# A minibinder against a bacterial FMN reductase-like protein

The target was a bacterial protein containing an NADPH-dependent FMN reductase-like domain. Its site lay mainly along one helix, with a neighbouring strand and loop at the edge.

Target sequence: MKILVFGASNSSDSINKKLASSVSKYYKEKEDSIEIIDLNDFEAPLFSKDKEKEIGIPEGPLQFAEKIDTADFIIISFAENNGNYNVGYKNLVDWTSRIKGRKIYNGKPVFLLATSQGRRGGQSVLDIATQRMPFDGAEVLETFSLPEFDNNFEEGKGITTPLLRSQLEAKVRKTKRLMAEILMR

Starting 68-residue minibinder: SSAQKAHDEKMIAKIIAAIKKAEAVLTPAQPDLFLAKMDKLIAAFDGKDYEDLYNKSEQIYLDIYNSQ

All structures and binding effects described here were computed, and only experiments could confirm them.

At the start, binder helix 1 placed Ile15 against target Leu163 and Ile16 against target Pro162, Leu163 and Ser166, while its Glu23 formed a salt bridge with target Arg173. On binder helix 2, Ile42 lay against target Leu163 and Gln167, and Leu35 against target Ala170 and Lys171. Binder Asp32 rested on target Lys174 and paired with Arg177. Binder Asp39 made a hydrogen bond to target Gln167 and a salt bridge with Lys171, close to the like charge of target Glu142.

Each variant was made from, and compared with, the baseline, meaning the best design up to that point.

## The contact faces of binder helices 1 and 2

The first variant combined Asp32→Gly with Ile42→Lys and gave a predicted loss. The model could not place it reliably on the target, so its new contacts were unknown. Glycine had no side chain to pair with target Arg177 and tends to loosen helices, while lysine brought a charge to a position facing the nonpolar target Leu163. Either could have been responsible.

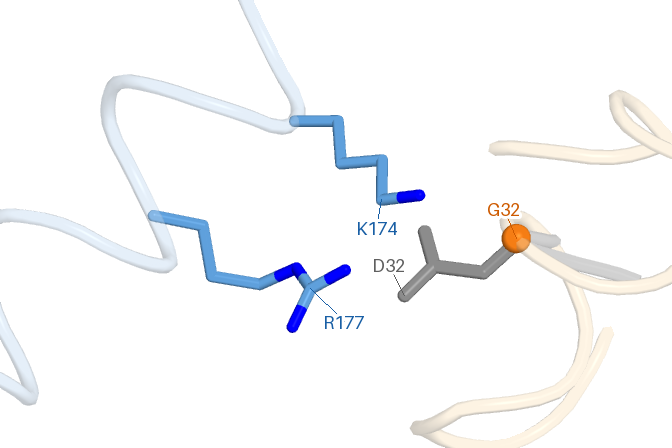
Binder Asp32→Gly overlaid on the baseline pose, with the old side chain in gray, the new residue in orange and target Lys174 and Arg177 in blue. In every panel, a dashed line is a polar contact in that particular model; a bond that most other predictions lack is treated as absent in the text.

Asp32→Gln with Leu35→Asn was less likely to bind, by the model, and yielded no dependable complex. Glutamine lacked the charge that had complemented target Arg177. Asparagine put a short polar group where leucine had covered target Ala170 and Lys171, so the pair plausibly cost both a salt bridge and nonpolar contact.

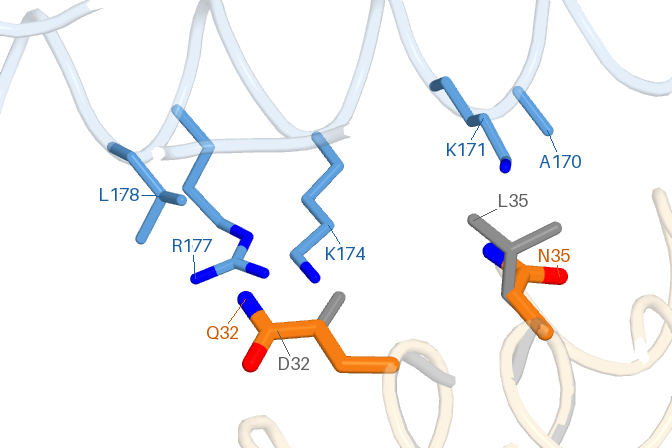
Binder Leu35→Asn and Asp32→Gln overlaid on the baseline pose, beside target Ala170, Lys171, Lys174 and Arg177.

With Ile15→Val and Leu35→Tyr, the modelled interaction got weaker. The binder's placement became uncertain. Valine, one carbon smaller than isoleucine, may have fallen short of target Leu163, and the tyrosine ring may have been too bulky for the space over target Ala170 and Lys171.

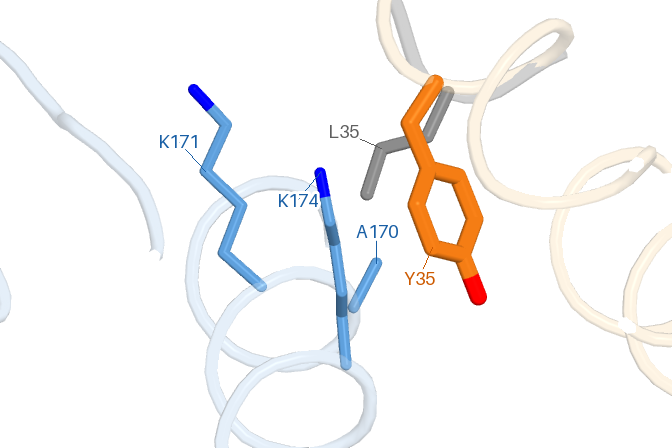
Binder Leu35→Tyr with target Ala170, Lys171 and Lys174.

Pairing Lys20→Glu with Ile42→Asp was expected to reduce affinity. Binder Lys20 had only grazed target Arg173, and an acid there might have seemed a better match, but no clear binding arrangement emerged. One possible cost was trading the hydrocarbon of Ile42 for a carboxylate beside target Leu163, since charged groups are costly to withdraw from water.

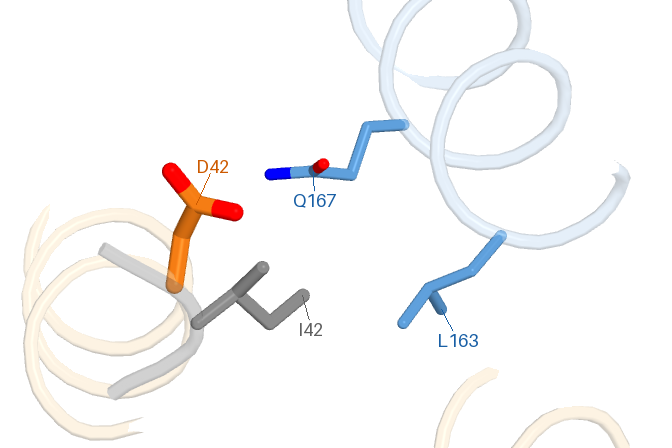
Binder Ile42→Asp overlaid on the baseline pose, near target Leu163 and Gln167.

The single swap Ile19→Leu, in helix 1, produced a predicted loss. Isoleucine had made only glancing contact with target Ser166, Ala170 and Arg173, yet its isomer left the model unsure where the binder sat. The two side chains branch at different carbons, which suggested that shape mattered here, either at the interface or between the binder's own helices.

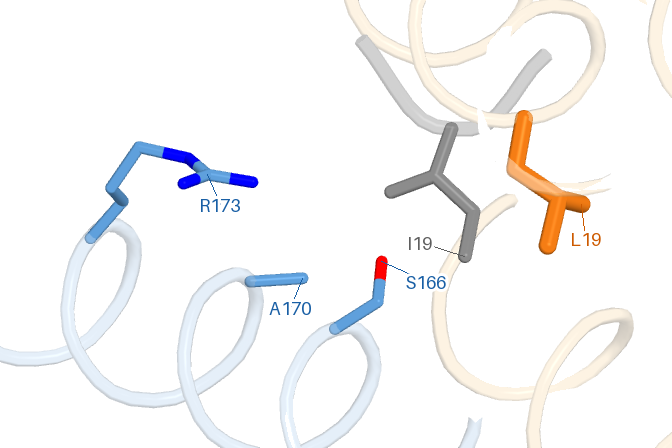
Binder Ile19→Leu with target Ser166, Ala170 and Arg173.

Pro28→Lys together with Ile42→Met brought a predicted gain, and both swaps entered the baseline. Binder position 28, in a loop, had no lasting contact with the target before or after. Met42 kept the contacts with target Leu163 and Gln167, while binder Leu35 lost touch with target Lys171. The flexible, nonpolar methionine may have fitted the surface more comfortably, or removing proline may have relaxed the loop; the variant did not separate these possibilities.

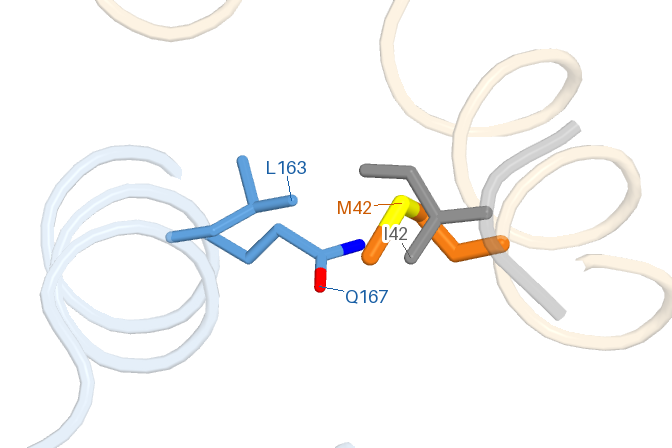
Binder Ile42→Met with target Leu163 and Gln167.

## Along binder helix 1

His7→Phe made the new baseline less likely to bind, by the model. Histidine, early in helix 1, had held no consistent contact with the target, and the phenylalanine variant could not be positioned with any certainty. The contacts did not explain this result.

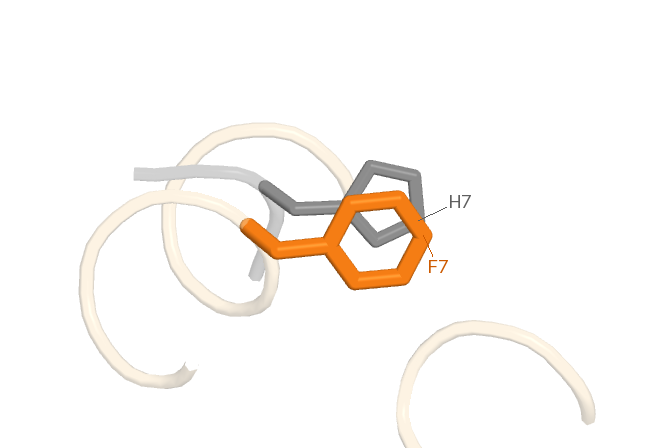
Binder His7→Phe, with no target residue near enough to draw.

A variant carrying Ile16→Phe and Met42→Ile showed a large predicted loss. No reliable complex was found. Binder Ile16 had nestled against target Pro162, Leu163 and Ser166, where a rigid aromatic ring may not have fitted. The other swap undid the earlier change beside target Leu163 and Gln167, so the loss could not be assigned to phenylalanine alone.

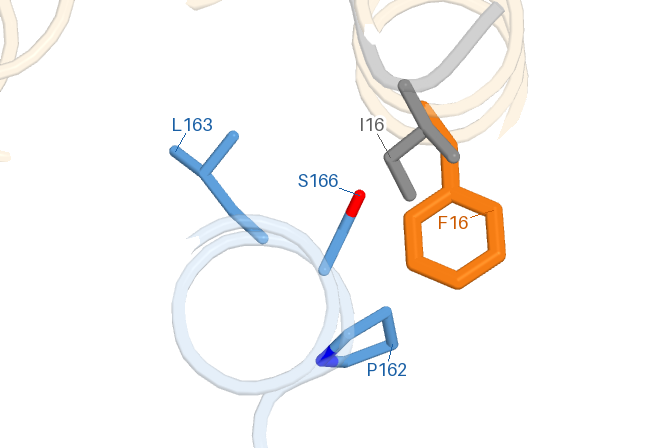
Binder Ile16→Phe with target Pro162, Leu163 and Ser166.

Ala18→Leu was expected to enhance affinity and was carried forward. Neither residue engaged the target steadily, so the contacts offered no explanation. The larger side chain might have improved packing within the binder and thereby steadied helix 1.

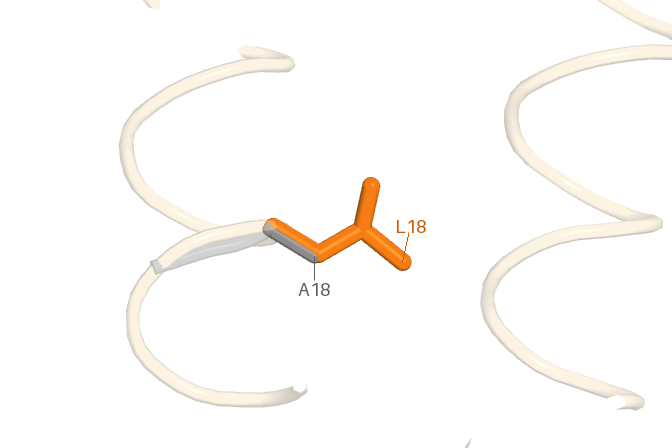
Binder Ala18→Leu, with no target residue within drawing distance.

The modelled interaction became much weaker with Ile19→Ser and Asp32→Gln, and the binder no longer had a well-defined position. In this baseline, Ile19 had lightly brushed target Leu163, Ser166, Gln167 and Ala170. A small polar serine could have left a gap there, while glutamine at binder position 32 gave up the charge facing target Arg177.

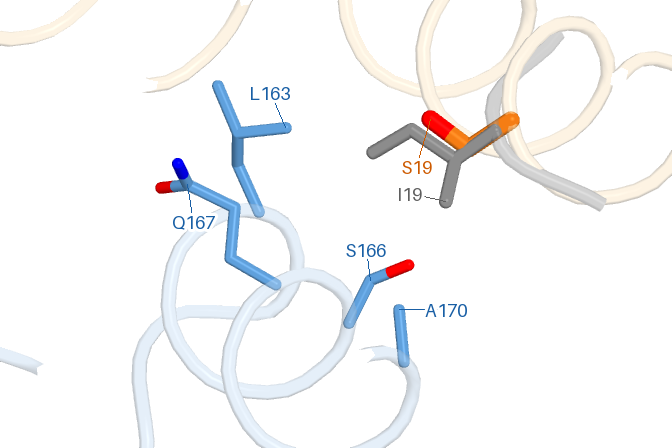
Binder Ile19→Ser overlaid on the baseline pose, near target Leu163, Ser166, Gln167 and Ala170.

## Binder helix 2 and its surroundings

Ala29→Glu in helix 2, combined with Tyr65→Leu in helix 3, gave a large predicted gain, and this variant became the baseline. Neither position was in sustained contact with the target, before or after. Elsewhere, binder Asp39 regained the hydrogen bond to target Gln167 seen in the starting design, and binder Met42 ceased to lie against that glutamine.

The effect therefore appeared indirect. Glutamate near the start of a helix can stabilize it, and added negative charge might have suited a site rich in lysine and arginine. Leu65 could equally have changed how the binder's helices fitted together, so neither swap could be credited alone.

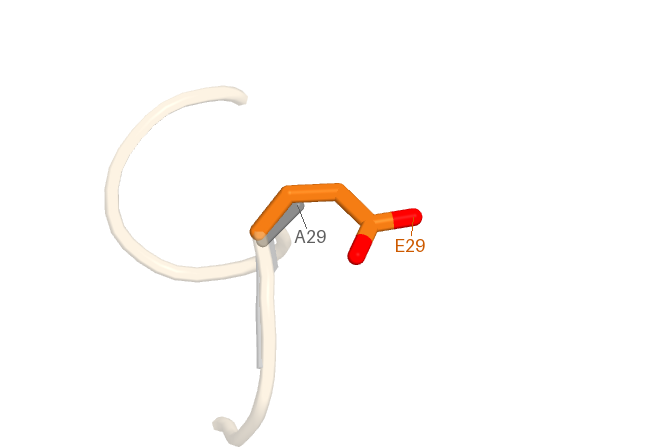
Binder Ala29→Glu, with no target residue close enough to appear.

On its own, Asp32→Gln was expected to reduce affinity sharply. Glutamine still rested on target Lys174 and added a hydrogen bond to it, but the salt bridge with target Arg177 was gone. Binder Leu35 also lost contact with target Ala170, and binder Asp39 lost its hydrogen bond to target Gln167. New packing of binder Glu23 against target Arg173, and of binder Met42 against target Gln167, did not compensate. This isolated swap suggested that aspartate both paired with Arg177 and helped to seat the rest of helix 2.

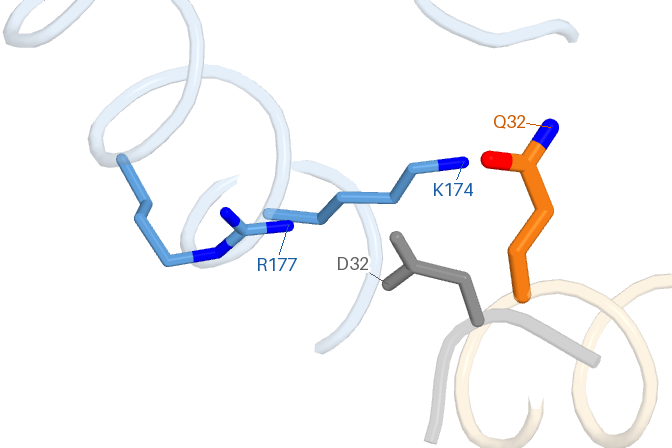
Binder Asp32→Gln with target Lys174 and Arg177.

With Asp32→Tyr and Asp39→Trp, the design was far less likely to bind, by the model. Tyrosine lay against target Lys174 and Arg177 and hydrogen-bonded to the latter. Tryptophan reached target Phe144, Ser145 and Lys171, and binder Met42 again touched target Gln167. However, the salt bridges to target Arg177 and Lys171 disappeared, as did the hydrogen bond to Gln167. Aromatic contact was apparently a poor substitute for charge pairing, even with the acid near target Glu142 removed.

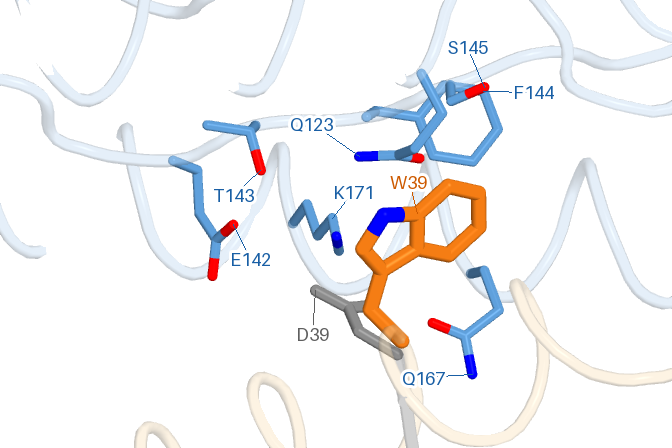
Binder Asp39→Trp among target residues including Glu142, Phe144, Ser145, Gln167 and Lys171.

Ile12→Glu plus Leu35→Gln led to a large predicted loss. In helix 1, Ile12 had only skimmed target Leu163, whereas glutamate met Pro162 and Leu163 and made a hydrogen bond to the Leu163 backbone. Binder Leu35 had covered target Ala170 and Lys174, but glutamine contacted Lys171 instead. Binder Asp32 gained a salt bridge with target Lys174. The added polar bonds probably failed to repay the cost of placing polar groups on nonpolar surface and giving up the contact with Ala170.

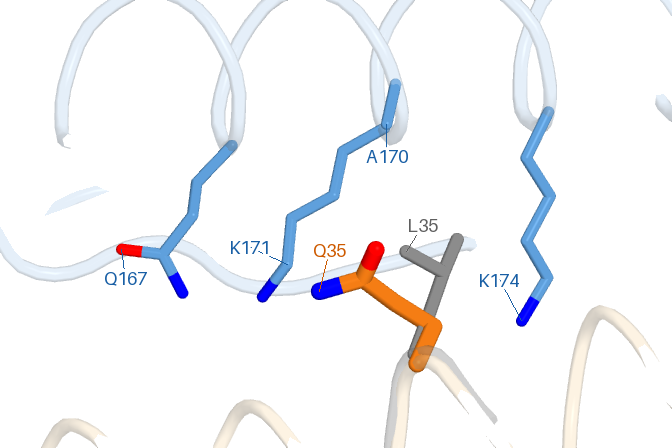
Binder Leu35→Gln with target Gln167, Ala170, Lys171 and Lys174.

## Around the binder's acidic side chains

Ile12→Arg and Asp39→Glu together weakened the modelled interaction greatly, leaving no trustworthy picture of the complex. Arginine put a long, positive side chain at a position near target Leu163. Glutamate kept the charge at binder position 39, but its extra carbon may have misaligned it with target Gln167 and Lys171 or brought it nearer to target Glu142.

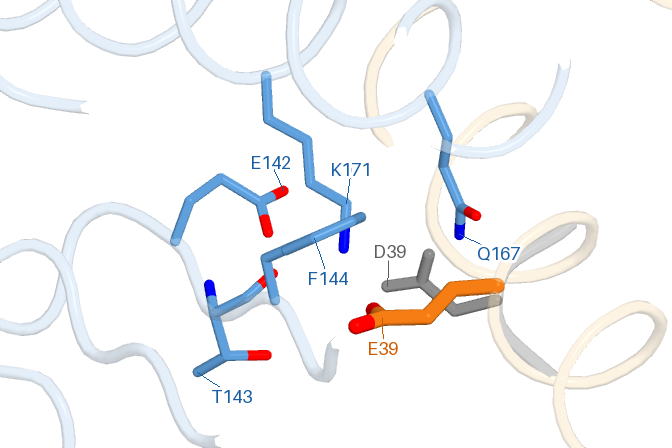
Binder Asp39→Glu overlaid on the baseline pose, near target Glu142, Thr143, Phe144, Gln167 and Lys171.

Glu23→Gln with Asp32→Glu was expected to reduce affinity substantially. Binder Gln23 touched target Ala170 and lacked the former salt bridge with Arg173. Binder Glu32 preserved both the contact with target Lys174 and the salt bridge with Arg177, while binder Asp39 lost its hydrogen bond to target Gln167. The missing charge at position 23 was a plausible cause, although the longer acid at position 32 could also have shifted helix 2.

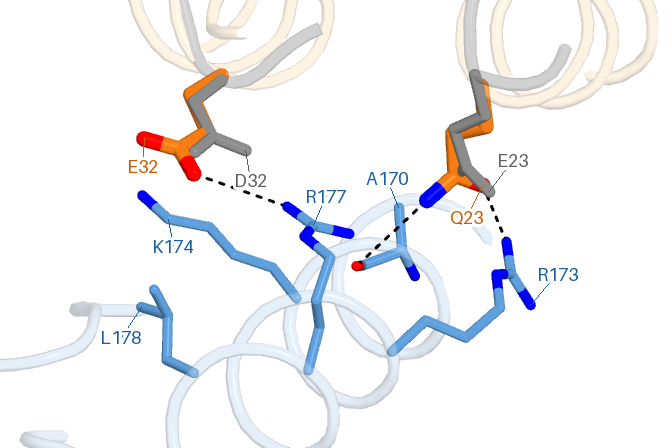
Binder Asp32→Glu and Glu23→Gln with target Ala170, Arg173, Lys174 and Arg177.

## The whole interface

The best design overall was the baseline established by Ala29→Glu and Tyr65→Leu, which also carried Pro28→Lys, Ile42→Met and Ala18→Leu. It showed a large predicted gain over the start, and its interface was modelled with confidence. Of its changed residues, only Met42 was in steady contact with the target.

Final sequence: SSAQKAHDEKMIAKIIALIKKAEAVLTKEQPDLFLAKMDKLMAAFDGKDYEDLYNKSEQIYLDILNSQ

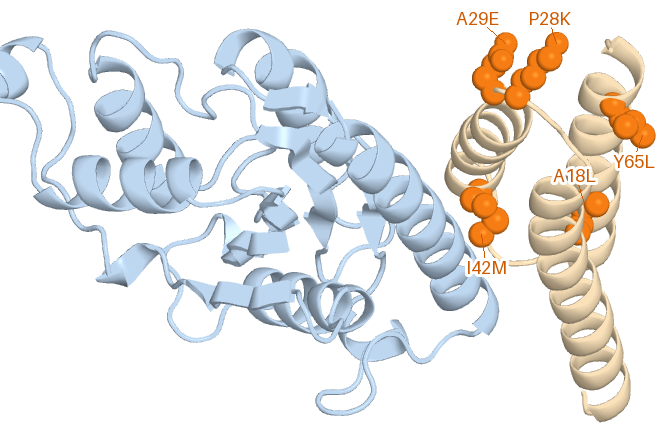
The final complex, with the target in pale blue, the binder in pale orange and side chains that differ from the start as orange spheres.

The predictions favored a binder that matched the target helix with nonpolar side chains at one end and acids along its basic stretch. Binder Ile15, Ile16 and Met42 gathered around target Leu163, and binder Leu35 covered target Ala170 and Lys174. Medium-sized, nonaromatic hydrophobic residues appeared to suit these positions, and at binder position 19 isoleucine was preferred even to leucine. The favored acids were binder Glu23 for target Arg173, Asp32 for target Arg177, and Asp39 for target Lys171 and Gln167. Among these, the evidence was most direct for Asp32, the only one swapped alone.

The predictions disfavored variants that neutralized or lengthened those acids, put polar or charged residues at binder positions 12, 19, 35 or 42, or placed aromatic rings at 7, 16 or 35, although most of these swaps were tested in pairs. Extra contacts alone did not signal a better design. The predicted gains came with the salt bridges and nonpolar patch preserved, and each involved at least one swap away from the contact surface.